User: The target is a DUF3240 domain-containing protein from Pseudomonadota.

Target sequence: MADFCLTLICPPTVEEKLLDVLLANAGSEVFTSTPTHSHGSGQQRLSATEQVMGRSRAMQVSVLLTTEELEQLRALLQRDFAGTGVRYWATPLALDGEFA

Starting antibody Fv, with heavy (HC) and light (LC) chains each numbered sequentially: VH: DVQLQESGPSLVKPSQTLSLTCSVTGDVDPREMRSWIRKFPGNRLEYMGFVQENGSAFYNPSLKSRISITRDTSKNQYYLDLNSVTTEDTATYYCANSGLDYWGQGTLVTVSA VL: DIVLTQSPATLSVTPGNSVSLSCRASQSVSEFLHWYQQKSHESPRLLIKYADQLQSGIPSRFSGSGSGTDFTLSINSVETEDFGMYFCQQDLKLPLTFGGGTKLEIK

The predicted pose of the binder on its target:
């Protein structure tokens, strides 16, 4: 019974720490992660090669959360990932389910 | 450079509500969440909870039915209310920023008849 | 709740000697383990974040190591100003929890 989909875009260097926090605090939920590339103002963490190419490797992580889980995770993520360039947004869900 | 200062009564009677204020000055970040922590006699520290910039709060389950943490953004003040106190709530109370790297000076609250 | 067990409870040391303080977690906290010093009549002071990241203004004689469940704070050549309480703290999971502390005292 999730209320939100939390989506984060992170550099690969912090992905493991991000997943550790998610697993510890919402480990019963299914997480998805997708390799991607980020463009624009998030380039402050680029390698020398990536700076020349104007893009960076990134991971998109998505997880379904209740409102309570989302607010608790936001607080932990704010503490640990401030200044890392991780972007996030939460999308409210009209419904969610599993075909079991 | 941020400074946190706890204030409130130093003596509270059992069954009353303990109410404390954290005043924040300096380079205040309005998106920063604030935490309350207490230290019991005997040096045990307990994380009490936090309030976020949007007013959402987390409370330690050990305190959930008794605790309220709120904020007044216009005053850069954060409030701790702890209901129905007993002598076991005697402690030094601290407020801190989200990283727990800036703490107030602490205020001793004694719960005694 | 994640329980952090610190040992020893009290550690007596002659200034100039080196010491190690232990913190053990009841379950993995990954690298989300932090160390604080608290001297008498002072607020806690953050020494080390994320097991091994020394904070600005903290003397280099302090260092940290470990991950998962076993963590160590080391003080090389203890100075008289280092006596006081030391606490570990985890923030992987809510509620945040602290260890019971190690008192570092003069021998």
């Amino acid at each position: 019974m999730a209320d939100f989909c939390l989506t984060l875009i992170c550099p690969p260097t912090v992905e493991e720490k991000l997943l550790d926090v998610l697993l510890a605090n919402a480990g019963s939920e299914v997480f998805t992660s997708t390799p991607t590339h980020s463009h624009g103002s998030g380039q402050q963490r680029l390698s020398a090669t990536e700076q020349v190419m104007g893009r960076s490797r990134a991971m998109q992580v998505s997880v379904l959360l209740t409102t309570e889980e989302l607010e608790q995770l936001r607080a932990l993520l704010q503490r640990d990932f401030a200044g890392t360039g991780v972007r996030y947004w939460a999308t409210p869900l009209a419904l969610d389910g599993e075909f079991a | 450079d941020v400074q946190l200062q706890e204030s409130g009564p130093s003596l509270v009677k059992p069954s009353q509500t303990l109410s404390l204020t954290c005043s924040v000055t300096g380079d205040v970040d309005p998106r920063e969440m604030r935490s309350w922590i207490r230290k019991f006699p005997g040096n045990r520290l307990e994380y009490m909870g936090f309030v976020q910039e949007n007013g959402s709060a987390f409370y330690n389950p050990s305190l959930k039915s008794r605790i309220s943490i709120t904020r007044d953004t216009s005053k850069n003040q954060y409030y701790l209310d702890l209901n129905s106190v007993t002598t076991e709530d005697t402690a030094t109370y601290y407020c801190a920023n989200s990283g727990l790297d800036y703490w107030g000076q602490g205020t001793l609250v004694t719960v005694s008849a | 709740d994640i329980v952090l067990t610190q040992s020893p409870a009290t550690l007596s040391v002659t200034p100039g000697n080196s010491v190690s303080l232990s913190c053990r977690a009841s379950q993995s906290v990954s690298e989300f383990l932090h160390w604080y010093q608290q001297k008498s009549h002072e607020s806690p002071r953050l020494l080390i974040k994320y097991a091994d990241q020394l904070q600005s203004g903290i003397p280099s004689r302090f260092s940290g190591s470990g991950s998962g469940t076993d963590f160590t704070l080391s003080i090389n050549s203890v100075e008289t100003e280092d006596f006081g309480m030391y606490f570990c703290q985890q923030d992987l999971k809510l509620p945040l929890t602290f260890g019971g502390g190690t008192k570092l005292e003069i021998k």

Reply: All structures and binding changes here are computed predictions, not experimental observations.

User: Any predicted binding benefit from HC E53D with LC S30D? HC E53 forms a salt bridge with target R74, and LC S30 hydrogen-bonds to target D20.

Reply: None. The pair is a large predicted liability, leaving no reliable pose. Shortening HC 53 may strain the bridge, and LC D30 may repel target D20.

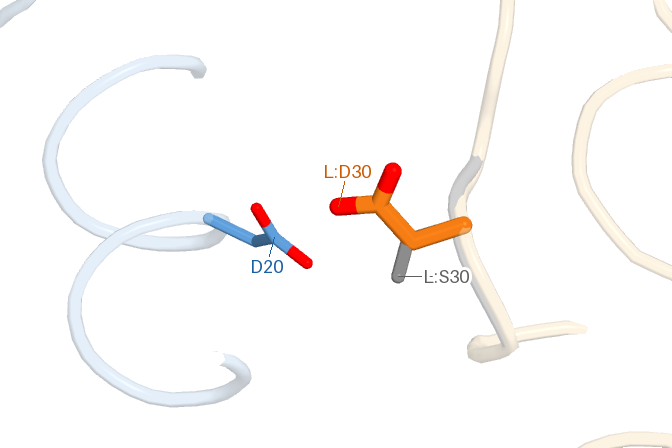
LC S30D overlaid on the earlier pose near D20, with the old side chain gray, the new orange and target residues blue. Only one of the repeated predictions is pictured each time, with dashes for its possible hydrogen bonds; the discussion ignores those that don't recur across predictions.

User: Would LC Q89T with LC L94D hurt predicted binding? LC Q89 grazes target R79, and LC L94 rests against target Q72 and L76.

Reply: No, likely no real effect, so the baseline stays. LC T89 makes no lasting contact, while LC D94 forms a salt bridge with target R79, perhaps offsetting the lost packing.

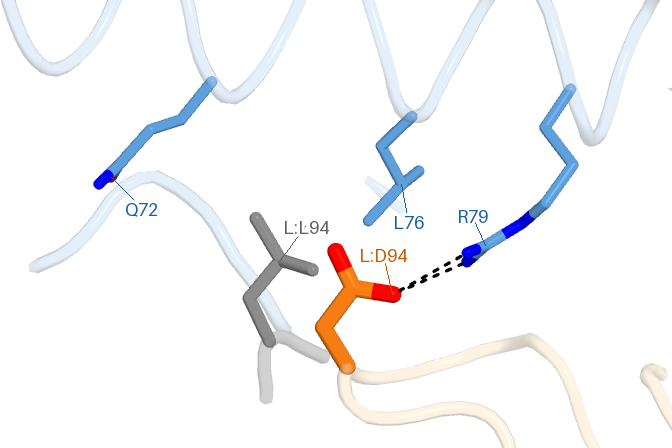
LC L94D with target Q72, L76 and R79.

User: Is HC Q52L with LC L92I predicted to bind better or worse than the baseline? HC Q52 hydrogen-bonds to target E71 and R74. LC L92 touches target V21 and A24, and its backbone bonds to N25.

Reply: Better, by prediction, and both carry forward. HC L52 lies against target E71 and A75, and LC I92 keeps the leucine's contacts. Nonpolar packing may suit this helical surface, though neither substitution is isolated.

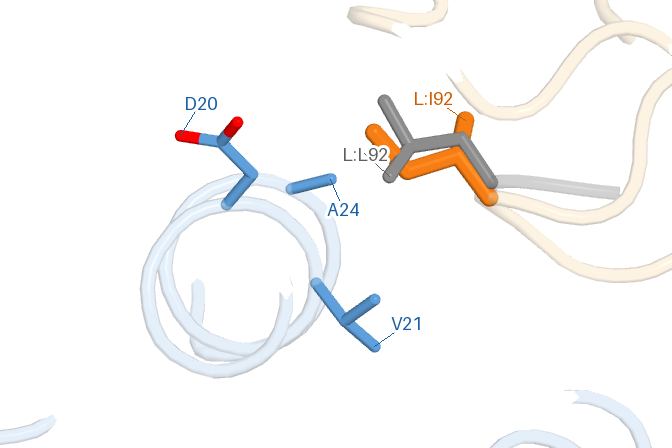
LC L92I with target D20, V21 and A24.

User: Any benefit from HC M33I with LC I92V? HC M33 contacts target A75, Q78 and R79; LC I92 contacts target V21, A24 and N25.

Reply: None. Predicted binding falls sharply, with no dependable pose. Both replacements are shorter and may leave gaps.

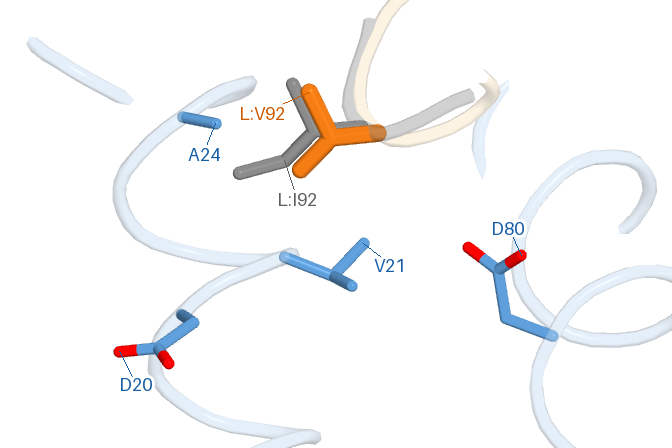
LC I92V with target D20, V21, A24 and D80.

User: Would HC E53Q with LC L94Y hurt? The originals bridge to target R74 and cover target Q72 and L76, respectively.

Reply: Yes, they're predicted to hurt badly, and the pose becomes uncertain. Glutamine lacks the charge for a salt bridge, and tyrosine may crowd its site.

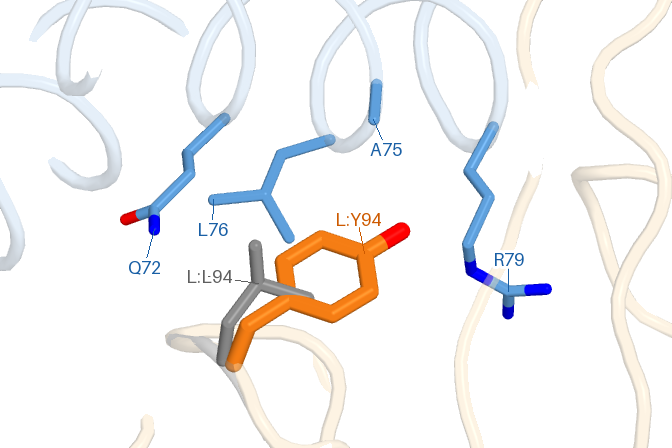
LC L94Y overlaid on the earlier pose near target Q72, A75, L76 and R79.

User: Is HC S56G with HC L100G better or worse? The serine touches target E71, the leucine target R79.

Reply: Worse than the baseline, in the model. Neither glycine holds a contact, and both may loosen their loops.

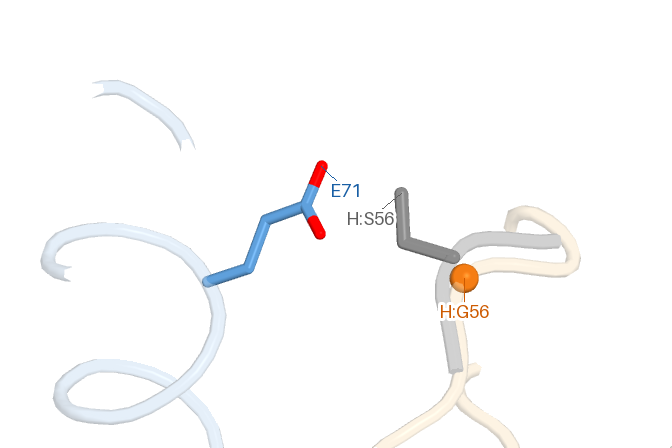
HC S56G with target E71.

User: Any benefit from HC G99T with LC D91S? HC G99's backbone bonds to target R79. LC D91 forms a salt bridge with R79 but sits near target D80.

Reply: Yes, a large predicted benefit, and both join the baseline. HC T99 keeps the backbone bond and adds packing against target R79. LC S91 hydrogen-bonds to target R79 and D80, and LC Y50 gains a bond to D80. Relieving repulsion between the aspartates plausibly helps, though the threonine may contribute too.

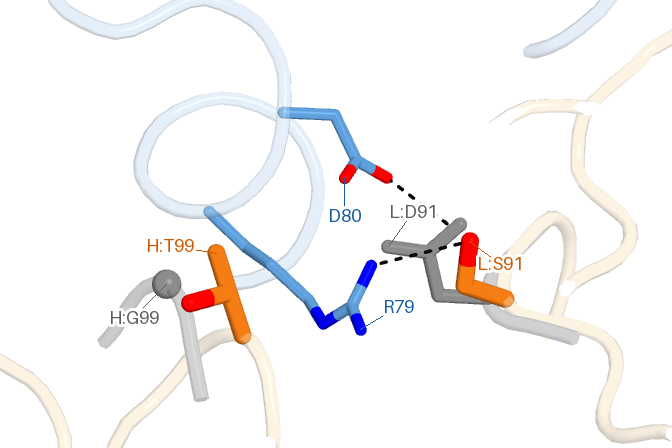
LC D91S and HC G99T with target R79 and D80.

User: Would HC S98H with LC Y50K hurt? HC S98's backbone bonds to target R79, and LC Y50 bonds to target D80.

Reply: No, no real effect is predicted, and neither is kept. HC H98 bonds to the backbone of target A75, and LC K50 to that of target D80, apparently an even trade.

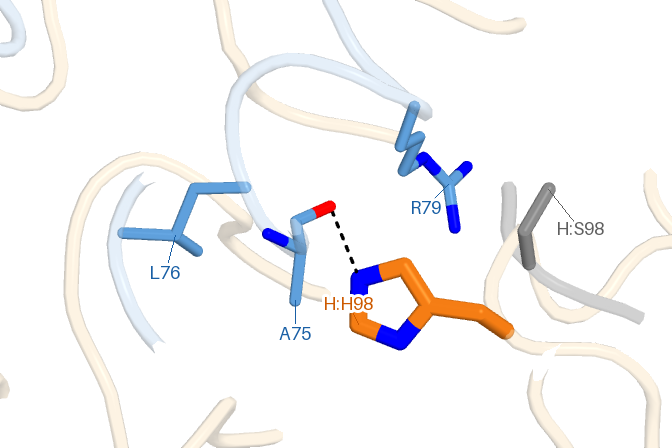
HC S98H with target A75, L76 and R79.

User: Is HC M33Y better or worse? The methionine now leans on target R79.

Reply: Better, by prediction, making it the new baseline. The tyrosine lies against target A75 and Q78 and hydrogen-bonds to A75's backbone, so its ring and hydroxyl both seem useful. HC R31 and HC N54 also gain bonds, to target Q78 and E71 respectively.

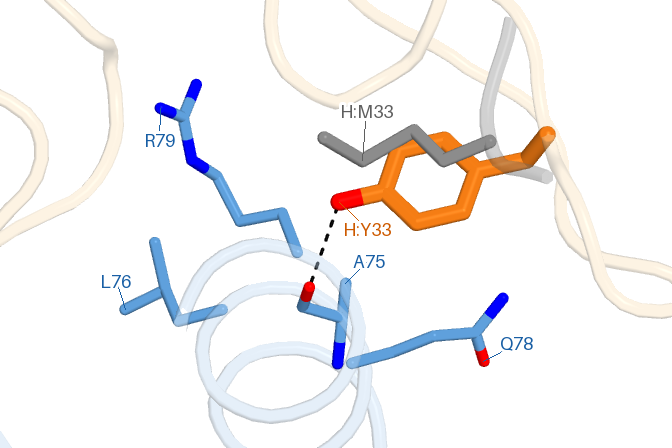
HC M33Y with target A75, L76, Q78 and R79.

User: Any benefit from HC E32L with HC T99Y in the next step? HC E32 brushes target Q78, and HC T99 presses against target R79.

Reply: None. It's a predicted liability. HC L32 stays peripheral. HC Y99 contacts target R79 and A82, but HC R31 and HC L52 lose contacts, suggesting the ring displaces neighbours.

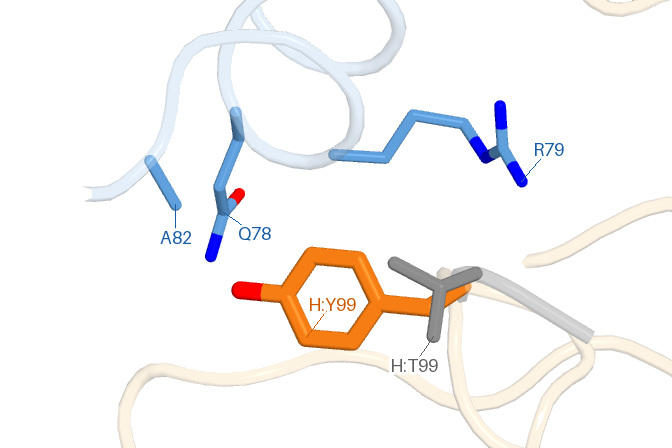
HC T99Y with target Q78, R79 and A82.

User: Would HC Y33T with LC E31Q hurt? HC Y33 sits on target A75 and Q78, and LC E31 has a salt bridge to target K17.

Reply: Yes, severely, the model predicts. Neither replacement keeps a stable contact. Threonine probably lacks the reach, and glutamine lacks the charge.

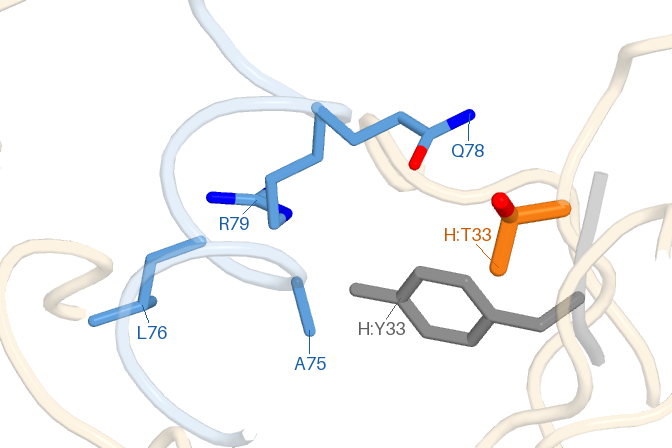
HC Y33T with target A75, L76, Q78 and R79.

User: Is HC S56D better or worse? The serine lies against target E71.

Reply: Predicted to be worse. Aspartate still touches target E71, and their like charges probably repel. Nearby HC N54 loses its bond to E71.

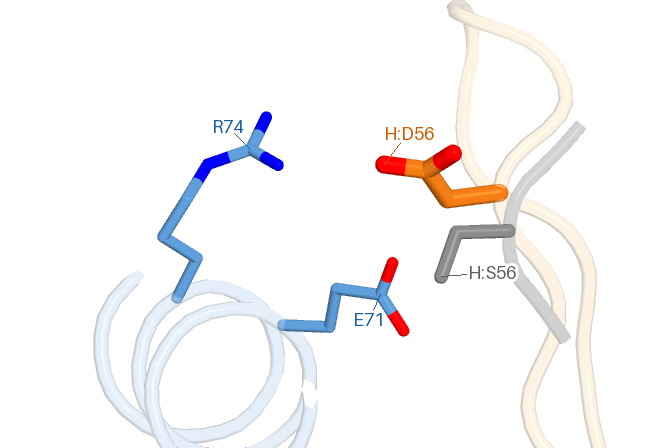
HC S56D with target E71 and R74.

User: Any benefit from LC S91V with LC L96G? LC S91 touches target R79 and bonds to D80; LC L96 skims target L76 and R79.

Reply: None, binding is expected to weaken. LC V91 bonds to target R79 through its backbone but has no hydroxyl for D80, and LC G96 loses contact. Either loss could matter.

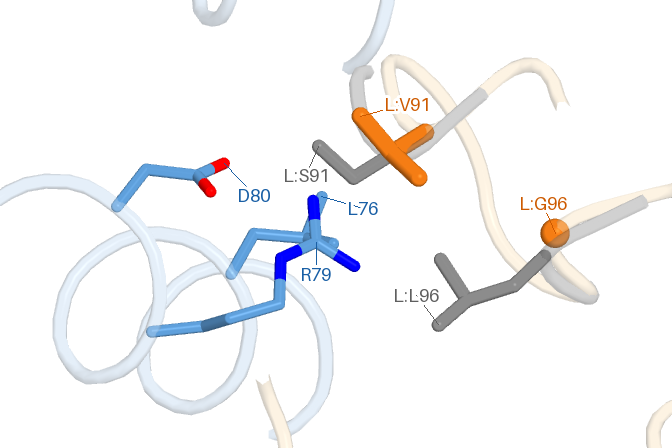
LC S91V and LC L96G with target L76, R79 and D80.

User: Would HC Y33V with HC S56N hurt? The tyrosine contacts target A75 and Q78, the serine target E71.

Reply: Yes, a large loss is predicted. HC V33 keeps the packing without the bond to target A75's backbone, and HC N56 hardly reaches target E71. The missing hydroxyl at HC 33 is one plausible cause.

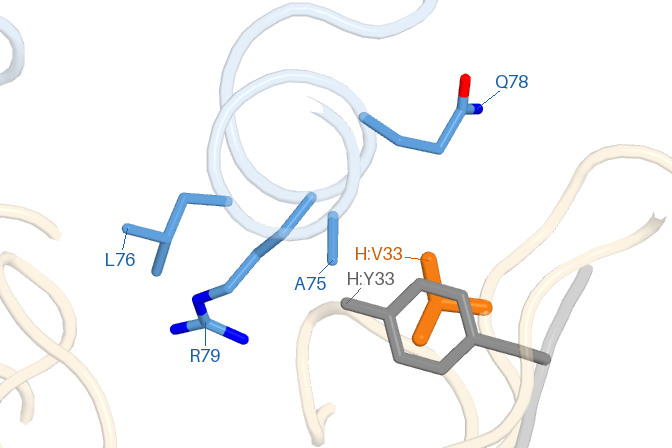
HC Y33V with target A75, L76, Q78 and R79.

User: Is LC K93R with LC L94I better or worse? LC K93 lightly touches target A24, N25 and L76; LC L94 covers target Q72 and L76.

Reply: Worse, in the model. The contacts are essentially unchanged and don't explain it.

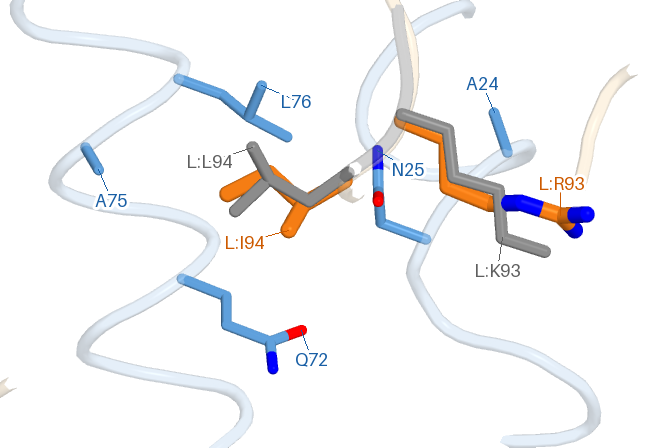
LC L94I and LC K93R with target A24, N25, Q72, A75 and L76.

User: Any benefit from HC F58V? The phenylalanine rests on target Q72.

Reply: None. It's a predicted liability. Valine touches target E71 and Q72, but HC R31 and HC N54 lose their hydrogen bonds. The ring may help seat the heavy chain.

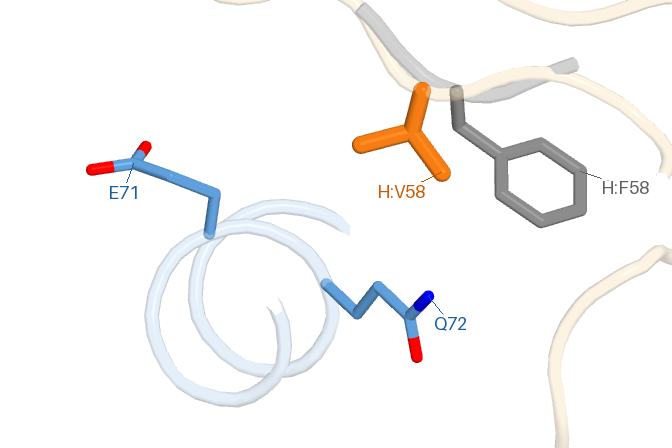
HC F58V with target E71 and Q72.

User: Would HC Y33W with LC L94Q hurt? HC Y33 contacts target A75 and Q78, and LC L94 target Q72 and L76.

Reply: Yes, they're predicted to hurt greatly. HC W33 lies against target A75 and R79 without the backbone bond, and LC Q94 retains only target L76. An aromatic ring alone may not suffice at HC 33, though this step changes both sites.

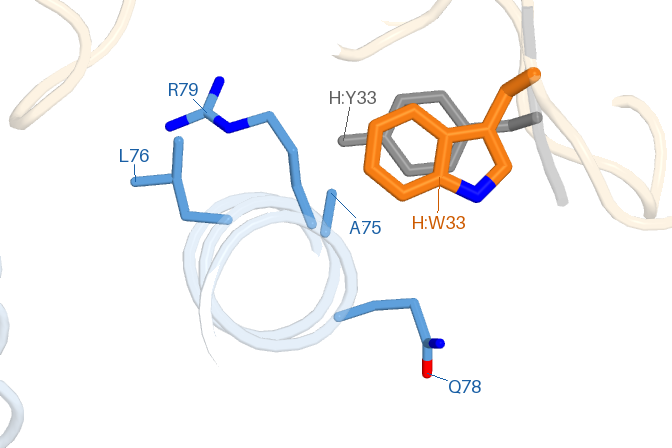
HC Y33W with target A75, L76, Q78 and R79.

User: Is HC L100V better or worse? The leucine now only grazes target R79.

Reply: Worse, by prediction. Valine grazes it too, and LC H34 gains a bond to target R79, so the contacts offer no clear reason.

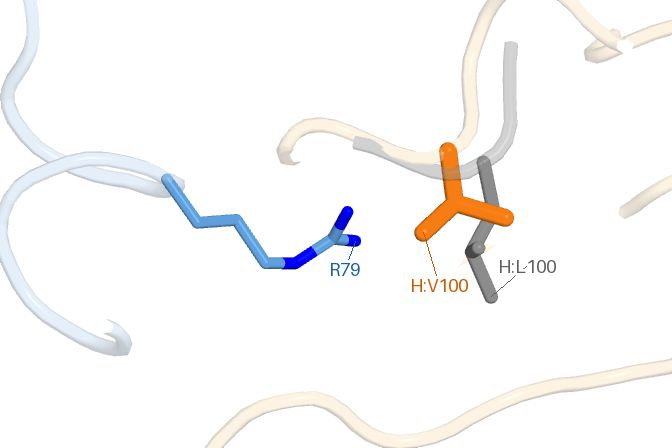
HC L100V with target R79.

User: Which design is best overall, and what does this target want?

Reply: The best carries HC M33Y, HC Q52L, HC G99T, LC D91S and LC L92I, and is predicted to bind far better than the start.

Its sequence: VH: DVQLQESGPSLVKPSQTLSLTCSVTGDVDPREYRSWIRKFPGNRLEYMGFVLENGSAFYNPSLKSRISITRDTSKNQYYLDLNSVTTEDTATYYCANSTLDYWGQGTLVTVSA VL: DIVLTQSPATLSVTPGNSVSLSCRASQSVSEFLHWYQQKSHESPRLLIKYADQLQSGIPSRFSGSGSGTDFTLSINSVETEDFGMYFCQQSIKLPLTFGGGTKLEIK

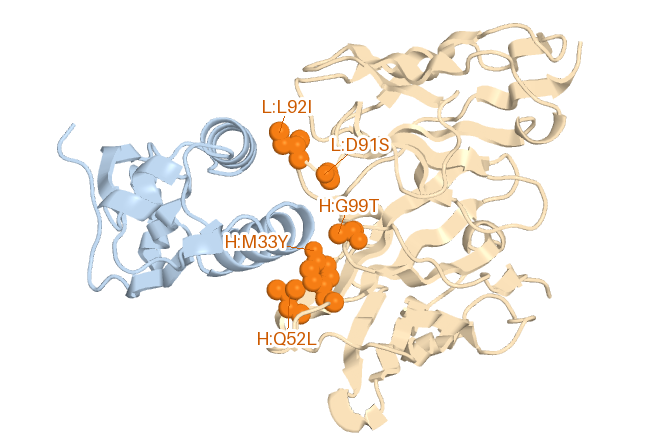
The final complex, with the target pale blue, the binder pale orange and side chains changed from the start as orange spheres.

The predictions favor covering the target's helical stretches K17 to N25 and E71 to D80. They prefer tyrosine at HC 33 to pack and hydrogen-bond at target A75, and phenylalanine at HC 58 against target Q72. Around target R79 and D80, they favor small, neutral hydroxyl side chains at HC 99 and LC 91. Nonpolar HC L52, LC F32, LC I92 and LC L94 supply packing, while HC E53 and LC E31 pair with target R74 and K17, although support for these comes from paired substitutions or contacts alone.

The predictions argue against an acid at HC 56 beside target E71, and against shortening HC F58 or HC L100. Less certainly, they discourage replacing HC Y33, neutralizing the two salt-bridging glutamates, or placing acids beside target D20 or D80.